# Swaps in a minibinder against an Anoxybacillus PTS IIA domain

A histidine on a strand of the target marked the site, a polar side chain with phenylalanines, leucines and a second histidine for company. The target was the PTS system, glucose subfamily, IIA component domain protein from Anoxybacillus, and the binder was a helical minibinder of 75 residues.

Target sequence: MIPWQEEEIIFAPLNGRIIPLEEVPNPTFSHKFLGDGIAIMPNDGQVVAPVDGRVANIFRSKHAIGILSNKGVEILIHVGLETVLLNGEGFTVHVKRGEMVKRGDLLLSFHLKTIKKRAASLLTPVIITNHEQAEITKIASRPTCVAGQSALLRVMVTRTCLFRVK

Starting binder: QESPAEKLEKAIENFLGDDDKDFKEMKVLALDLLQLFNKYFGDPPEDITPEKIAEMGEEELKEVFKFFEEIVKKR

The predicted pose of the binder on its target:
């Protein structure tokens, strides 16, 4: 068996300050039950596509969105903590499930003041959810990031194929 | 006006409706709800932990959601 690898650079989906995932005050994220990644403390309410790909999922409460990159990387963007309790209040979705997106396309927006007041935190995990098939390197060079522009993660996806050779 | 418990009940009801959800959304929501459930309703049954939810299949997750629904209905 010979592994086949794809490299994907994951760009910031939000403007803000970069926080290690381990520092998120919610064990679901800090203990990596959903995968590895980083978090962003947003300074505005824009959420953009971190890669070229398609919208895999839009959560019913509009607080989270899943992107499948063209190279097979699964990315969850979970806006804020305990934001499922807002039941969609303060969130606006700009895309549809299955829609093709390019890096930097607006996915969703939120009213930052409302979410800051009502949520447990604005802190937004950005998670690689198929991490068992991936090697993740944190490559951000600055403490802050610009949506669609700042590189955050390098993901190496290892795929194994069985070949029949005659 | 709306308590955290009432918001949690609404989130569970919205999920348990006829909407089609993929397996990954089910797992994320179950983990979110477990954290909130522990916060507002006390300890879960011994065998519902974040580690177990992360390893569960679809049918097991459905049983977890039914459990959450039952407890929330009791308040």
């Amino acid at each position: 068996m010979i592994p086949w690898q794809e490299e994907e650079i994951i760009f910031a989906p939000l403007n803000g300050r970069i926080i290690p995932l381990e520092e998120v005050p919610n064990p679901t994220f800090s203990h990596k039950f959903l995968g590895d990644g980083i978090a962003i403390m947003p300074n505005d309410g824009q959420v953009v596509a971190p890669v070229d790909g398609r919208v895999a999922n839009i959560f019913r409460s509009k607080h989270a969105i899943g992107i499948l990159s063209n190279k097979g990387v699964e990315i969850l963007i979970h806006v804020g903590l305990e934001t499922v309790l807002l039941n969609g209040e303060g969130f606006t979705v700009h895309v549809k499930r299955g829609e093709m997106v390019k890096r930097g396309d607006l996915l969703l927006s939120f009213h930052l003041k409302t979410i800051k007041k009502r949520a447990a935190s604005l802190l937004t995990p950005v998670i690689i959810t198929n991490h068992e098939q991936a090697e993740i390197t944190k490559i951000a060079s600055r403490p802050t990031c610009v949506a669609g522009q700042s590189a955050l993660l390098r993901v190496m996806v290892t795929r194994t194929c069985l070949f029949r050779v005659k | 006006q709306e308590s955290p418990a009432e918001k949690l009940e609404k989130a569970i009801e919205n999920f348990l409706g006829d909407d089609d959800k993929d397996f990954k959304e089910m797992k994320v929501l179950a983990l979110d709800l477990l954290q909130l459930f522990n916060k507002y309703f006390g300890d879960p049954p011994e065998d519902i932990t974040p580690e177990k939810i992360a390893e569960m299949g679809e049918e097991e997750l459905k049983e977890v959601f039914k459990f959450f629904e039952e407890i929330v209905k009791k308040r």

All structures and changes in binding were computed, and none was measured in the lab.

At the start, binder helix 2 set D32 against that histidine, H78, and V28 against target L34, F59 and L76. Helix 1 lay along target R60, L85 and N87, while helix 3 met target F33. In each round a script made swaps in the best design so far, the baseline.

## Round 1: E25->M

With E25->M in helix 2, computed binding went up, and the swap was kept. The glutamate had hydrogen-bonded to target N57 and the backbone of R60. Methionine gave up those bonds but still lay against target N57 and F59, which suggested that an uncharged, flexible chain suited the aromatic ring better. Binder K7, G17 and D20 also picked up contacts with target N87, R60 and R97, respectively.

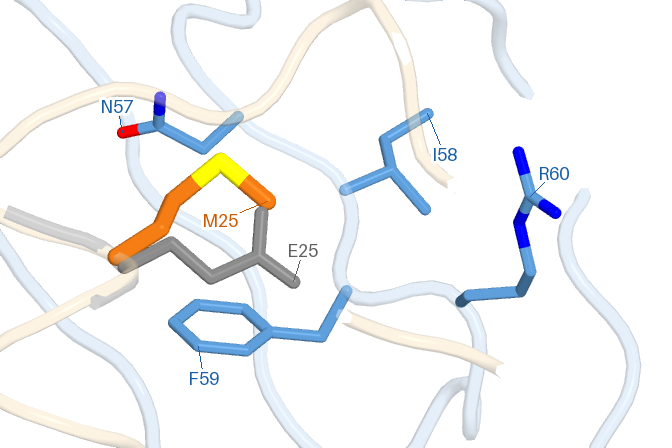
E25->M, with the old side chain in gray, the new one in orange, and target N57, I58, F59 and R60 in blue. Each close-up shows one of several predicted models, with close polar atoms joined by dashes; some don't hold up in repeat predictions, and the text doesn't count them.

## Round 2: D20->E/D32->E

The modelled interface improved with D20->E/D32->E, and both swaps entered the baseline. In the binder's loop, E20 still touched target R97 but lost the aspartate's salt bridge. On helix 2, E32 hydrogen-bonded to target H63 and H78, as D32 had. Binder L31 gained contact with target F33, and binder Y40 a hydrogen bond to target E82. The longer acid may have let the helix settle differently over the histidines, but neither swap was tested alone.

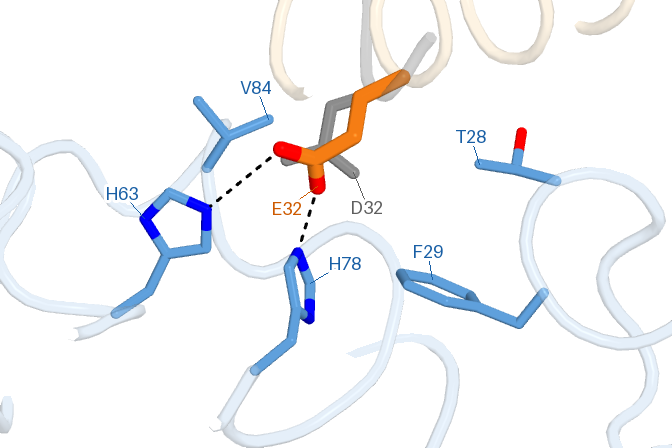
D32->E beside target H63 and H78, with T28, F29 and V84.

## Round 3: Y40->W

Y40->W left computed binding about level, so the tyrosine stayed. Lacking the hydroxyl, tryptophan at this helix 2 position lost the hydrogen bond to target E82 and leaned on target L85, while binder K7 and L8 lost their hold on that leucine. The gains and losses may have cancelled.

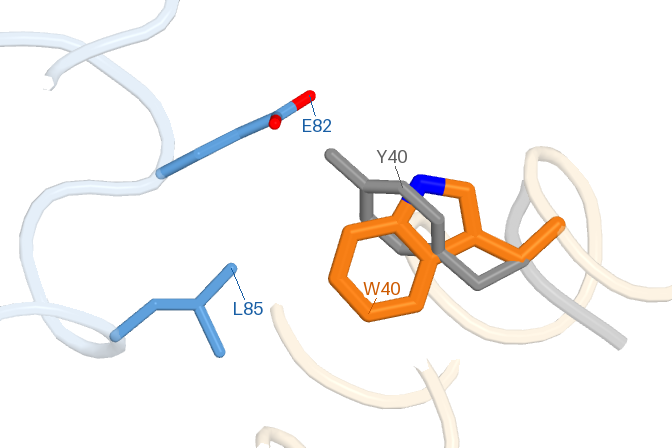
Y40->W with target E82 and L85.

## Round 4: A54->K

A54->K in helix 3 was predicted to be harmless but no help, and was not kept. Alanine had only grazed target F33, whereas lysine rested against it. Reaching the ring with a long, charged chain was apparently not enough.

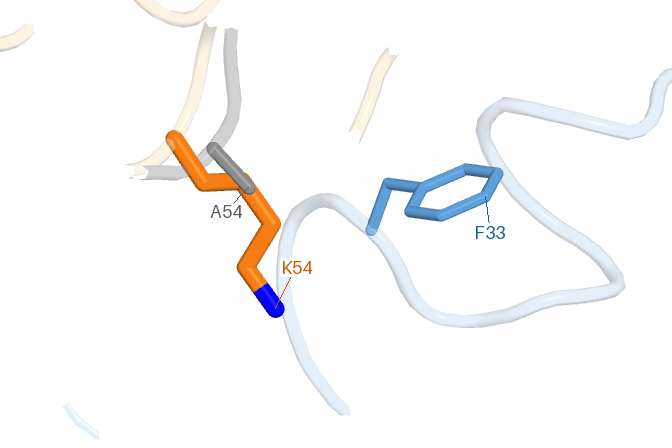
A54->K next to target F33.

## Round 5: D19->R/E51->F/A54->G

The modelled interface fared about the same with D19->R/E51->F/A54->G, and the baseline stood. Binder loop residue D19 had brushed target R60, while arginine found no lasting partner. On helix 3, F51 made less contact with target F33 than the glutamate had, although aromatic rings often pair well, and G54 only skimmed target E132. Binder L29 reached target F59 as binder L31 left target F33.

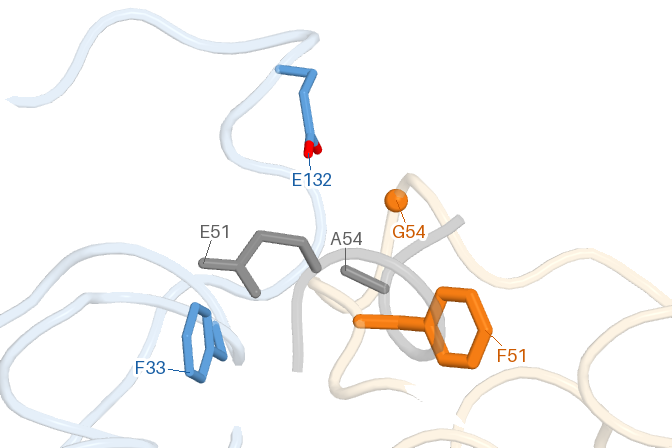
E51->F/A54->G with target F33 and E132.

## Round 6: A54->V

The design with A54->V was expected to be a stronger binder and became the baseline. Valine turned alanine's glancing touch on target F33 into real packing. Since lysine had also reached the ring without benefit, the likely advantage lay in a compact, nonpolar side chain, with little flexibility to lose and no charge to accommodate.

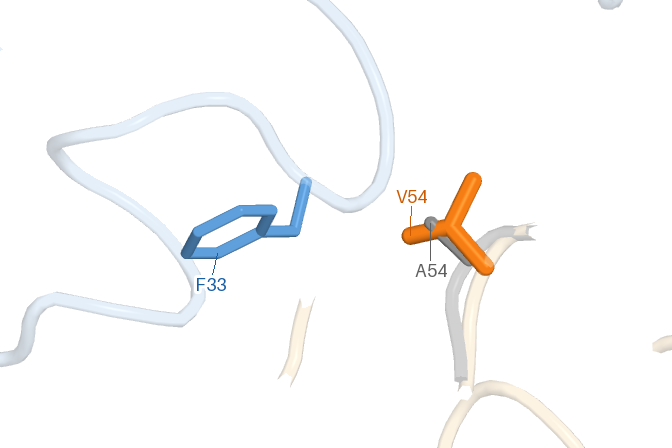
A54->V next to target F33.

## Round 7: L8->I/M26->A/L33->F

Computed binding rose with L8->I/M26->A/L33->F, and all three were carried forward. On helix 1, I8 kept the contact with target L85. On helix 2, position 26 had no steady partner before or after, but the binder's new F33 reached target V84, which the leucine had not. Binder A11 also met V84 while losing a backbone hydrogen bond to target N87, and binder L29 met target F59. Fuller nonpolar cover of V84 was a plausible cause, though no swap could be credited separately.

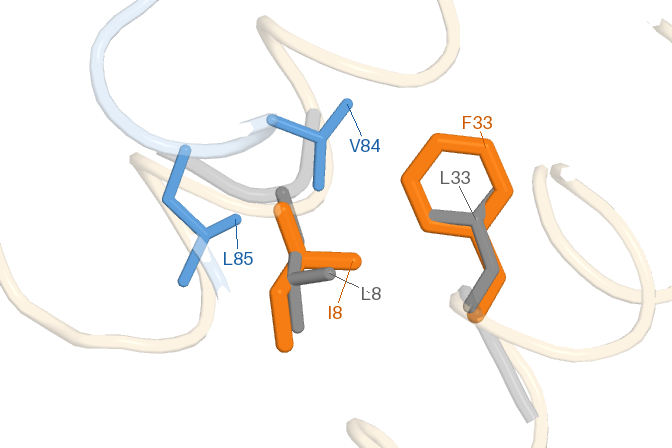
L8->I/L33->F with target V84 and L85.

## Round 8: K21->L/K24->L/P44->T

K21->L/K24->L/P44->T made little difference to predicted binding and was set aside. Binder loop positions 21 and 44 had no regular contact with the target in either form. On helix 2, K24 had formed a salt bridge with target E74 and a hydrogen bond to T129, and leucine replaced these with simple packing against T129. Binder L31 gained contact with target T28, while binder K7 and I8 slipped off target L85. The salt bridge appeared dispensable here.

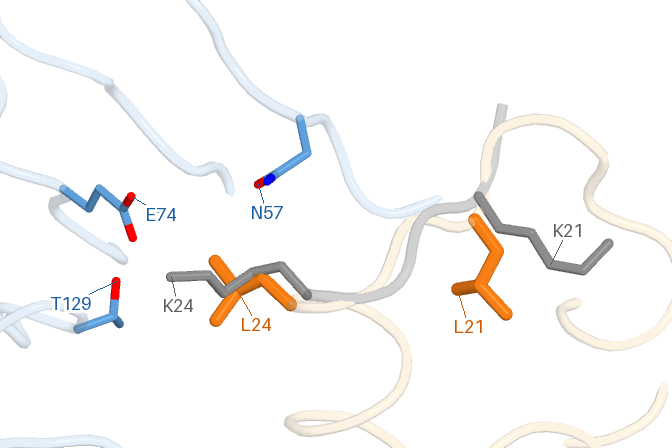
K24->L/K21->L with target N57, E74 and T129.

## Round 9: I8->L/L36->A/V54->I

The modelled interface deteriorated with I8->L/L36->A/V54->I, so the baseline was retained. Binder L8 and I54 still met target L85 and F33, respectively. The clearest local change was on helix 2, where L36 had lain across target E82 and L85, and alanine scarcely reached L85. Helix 1 also traded contacts with target V84 and L85 for contacts with N87. Trimming the leucine probably left this patch poorly filled, though the other swaps may have contributed.

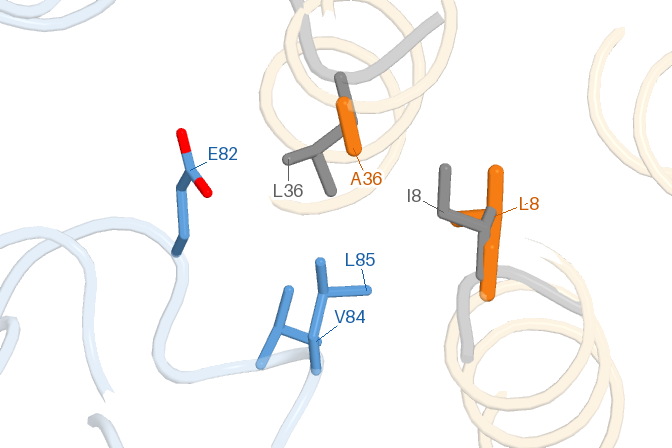
L36->A/I8->L with target E82, V84 and L85.

## Round 10: K7->L/K24->L/Q35->F

Computed binding held steady with K7->L/K24->L/Q35->F, and none of the swaps was kept. On helix 1, L7 touched target L85 as the lysine had, and binder L24 again exchanged polar bonds for contact with target T129. On helix 2, F35 lost glutamine's hydrogen bond to target N26 but spread over N26, P27 and E82. That wider footprint may have been offset nearby, since binder V28 left target L76 and binder E32 lost its bond to target H63.

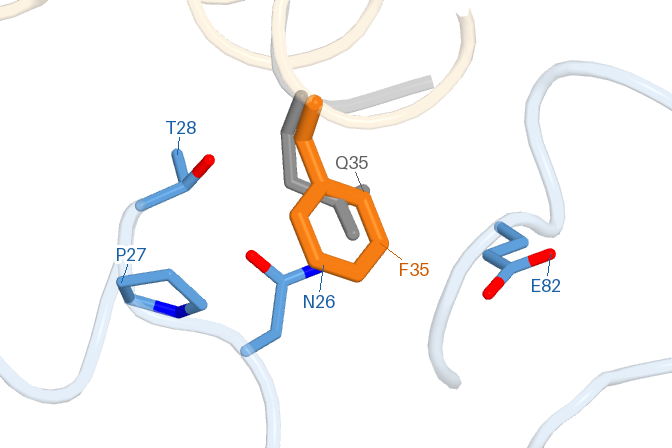
Q35->F with target N26, P27, T28 and E82.

## Round 11: G17->E/K24->L/Q35->F

G17->E/K24->L/Q35->F was predicted to be neutral, leaving the baseline unchanged. Position 17 on helix 1 kept its backbone hydrogen bond to target R60, and binder L24 and F35 behaved as in the previous round. Binder N14 gained a hydrogen bond to target N87, but binder A11 and V28 came away from target V84 and L76, respectively.

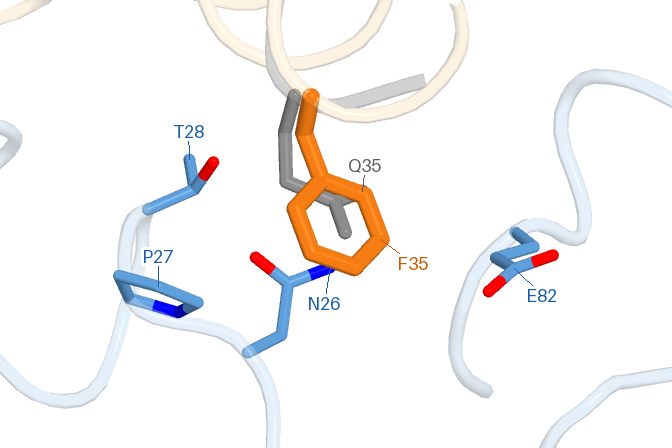
Q35->F among target N26, P27, T28 and E82.

## Round 12: Q35->F

On its own, Q35->F gave a design expected to bind about as well as the baseline, and it was not adopted. The ring again covered target N26, P27 and E82 in place of the hydrogen bond to N26. Binder A11 lost target V84, and binder L31 lost its backbone hydrogen bond to target T28. The extra aromatic surface seemed to buy about as much as it cost.

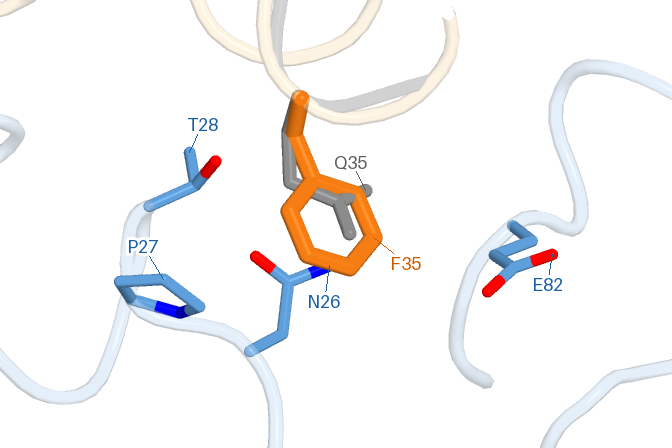
Q35->F beside target N26, P27, T28 and E82.

## Round 13: K7->N/D22->E

Computed binding went down sharply with K7->N/D22->E, and the pair was dropped. Binder N7 still touched target L85, and loop residue E22 still hydrogen-bonded to target N57. Binder K24 lost its hydrogen bond to target T129, while binder K10 gained contact with target N87. These modest shifts did not explain so large a fall. Asparagine tends to be unfavorable in helices, and a longer acid could strain the loop, but both explanations remained guesses.

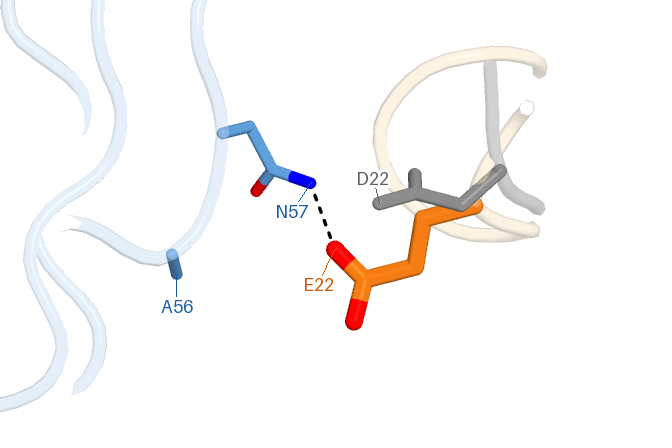
D22->E with target A56 and N57.

## Round 14: G17->E

G17->E alone was predicted to be neither helpful nor harmful, so glycine stayed. The backbone hydrogen bond to target R60 persisted, and the added acid formed no salt bridge with that arginine. Binder K10 met target N87, while binder E32 lost its bond to target H63.

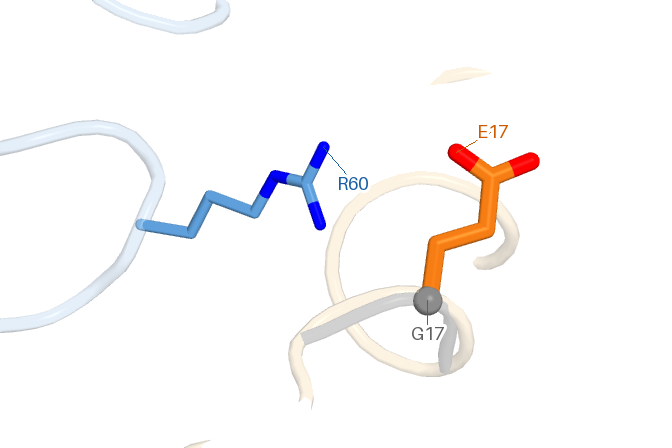
G17->E next to target R60.

## Round 15: K24->F

With K24->F, the modelled interface neither improved nor deteriorated appreciably, and the lysine remained. Phenylalanine gave up the salt bridge to target E74 and the hydrogen bond to T129, lying instead against target N57, L76 and T129. As with leucine, nonpolar contact seemed an even trade for the polar bonds.

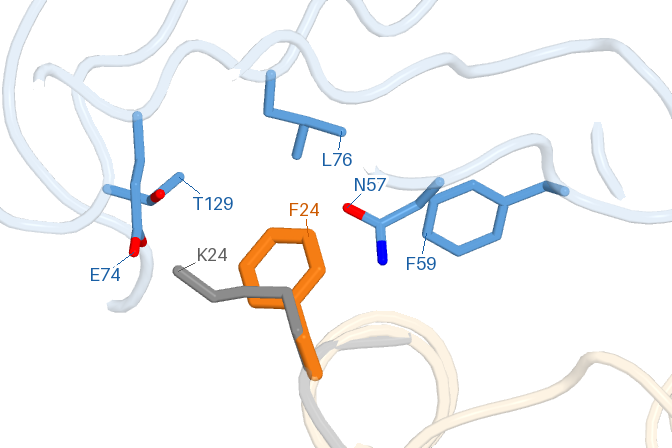
K24->F with target N57, F59, E74, L76 and T129.

## The final design

The best design was the baseline from round 7, carrying L8->I/D20->E/E25->M/M26->A/D32->E/L33->F/A54->V. It was expected to be a far stronger binder than the start, and its interface was modelled with confidence.

Final binder: QESPAEKIEKAIENFLGDDEKDFKMAKVLALEFLQLFNKYFGDPPEDITPEKIVEMGEEELKEVFKFFEEIVKKR

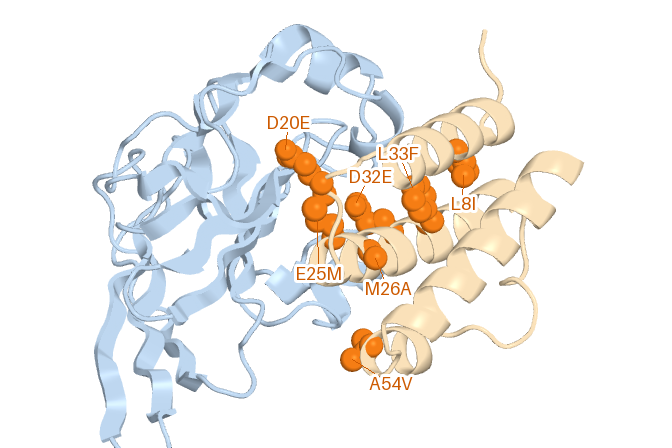
The final complex, with the target in pale blue, the binder in pale orange and side chains that differ from the start as orange spheres.

## What this target wanted from a binder

The predictions favored a helix 2 that offered an acid, E32, to target H63 and H78, with nonpolar side chains around it. Binder M25, V28 and L29 covered target F59, and binder I8, A11, F33 and L36 covered target V84 and L85. Binder L31, P50, E51 and V54 gathered around target F33. Methionine at 25 and compact valine at 54 had the cleanest support, as each raised computed binding alone.

Polar contacts completed the interface, including binder D22 with target N57, and binder K39 and Y40 with target E82. Binder positions 24, 35 and 40 tolerated trading their polar bonds for aromatic contact, with no predicted gain. The predictions argued against the combination that cut binder L36 to alanine, and most strongly against K7->N/D22->E, although neither loss was traced to a single swap.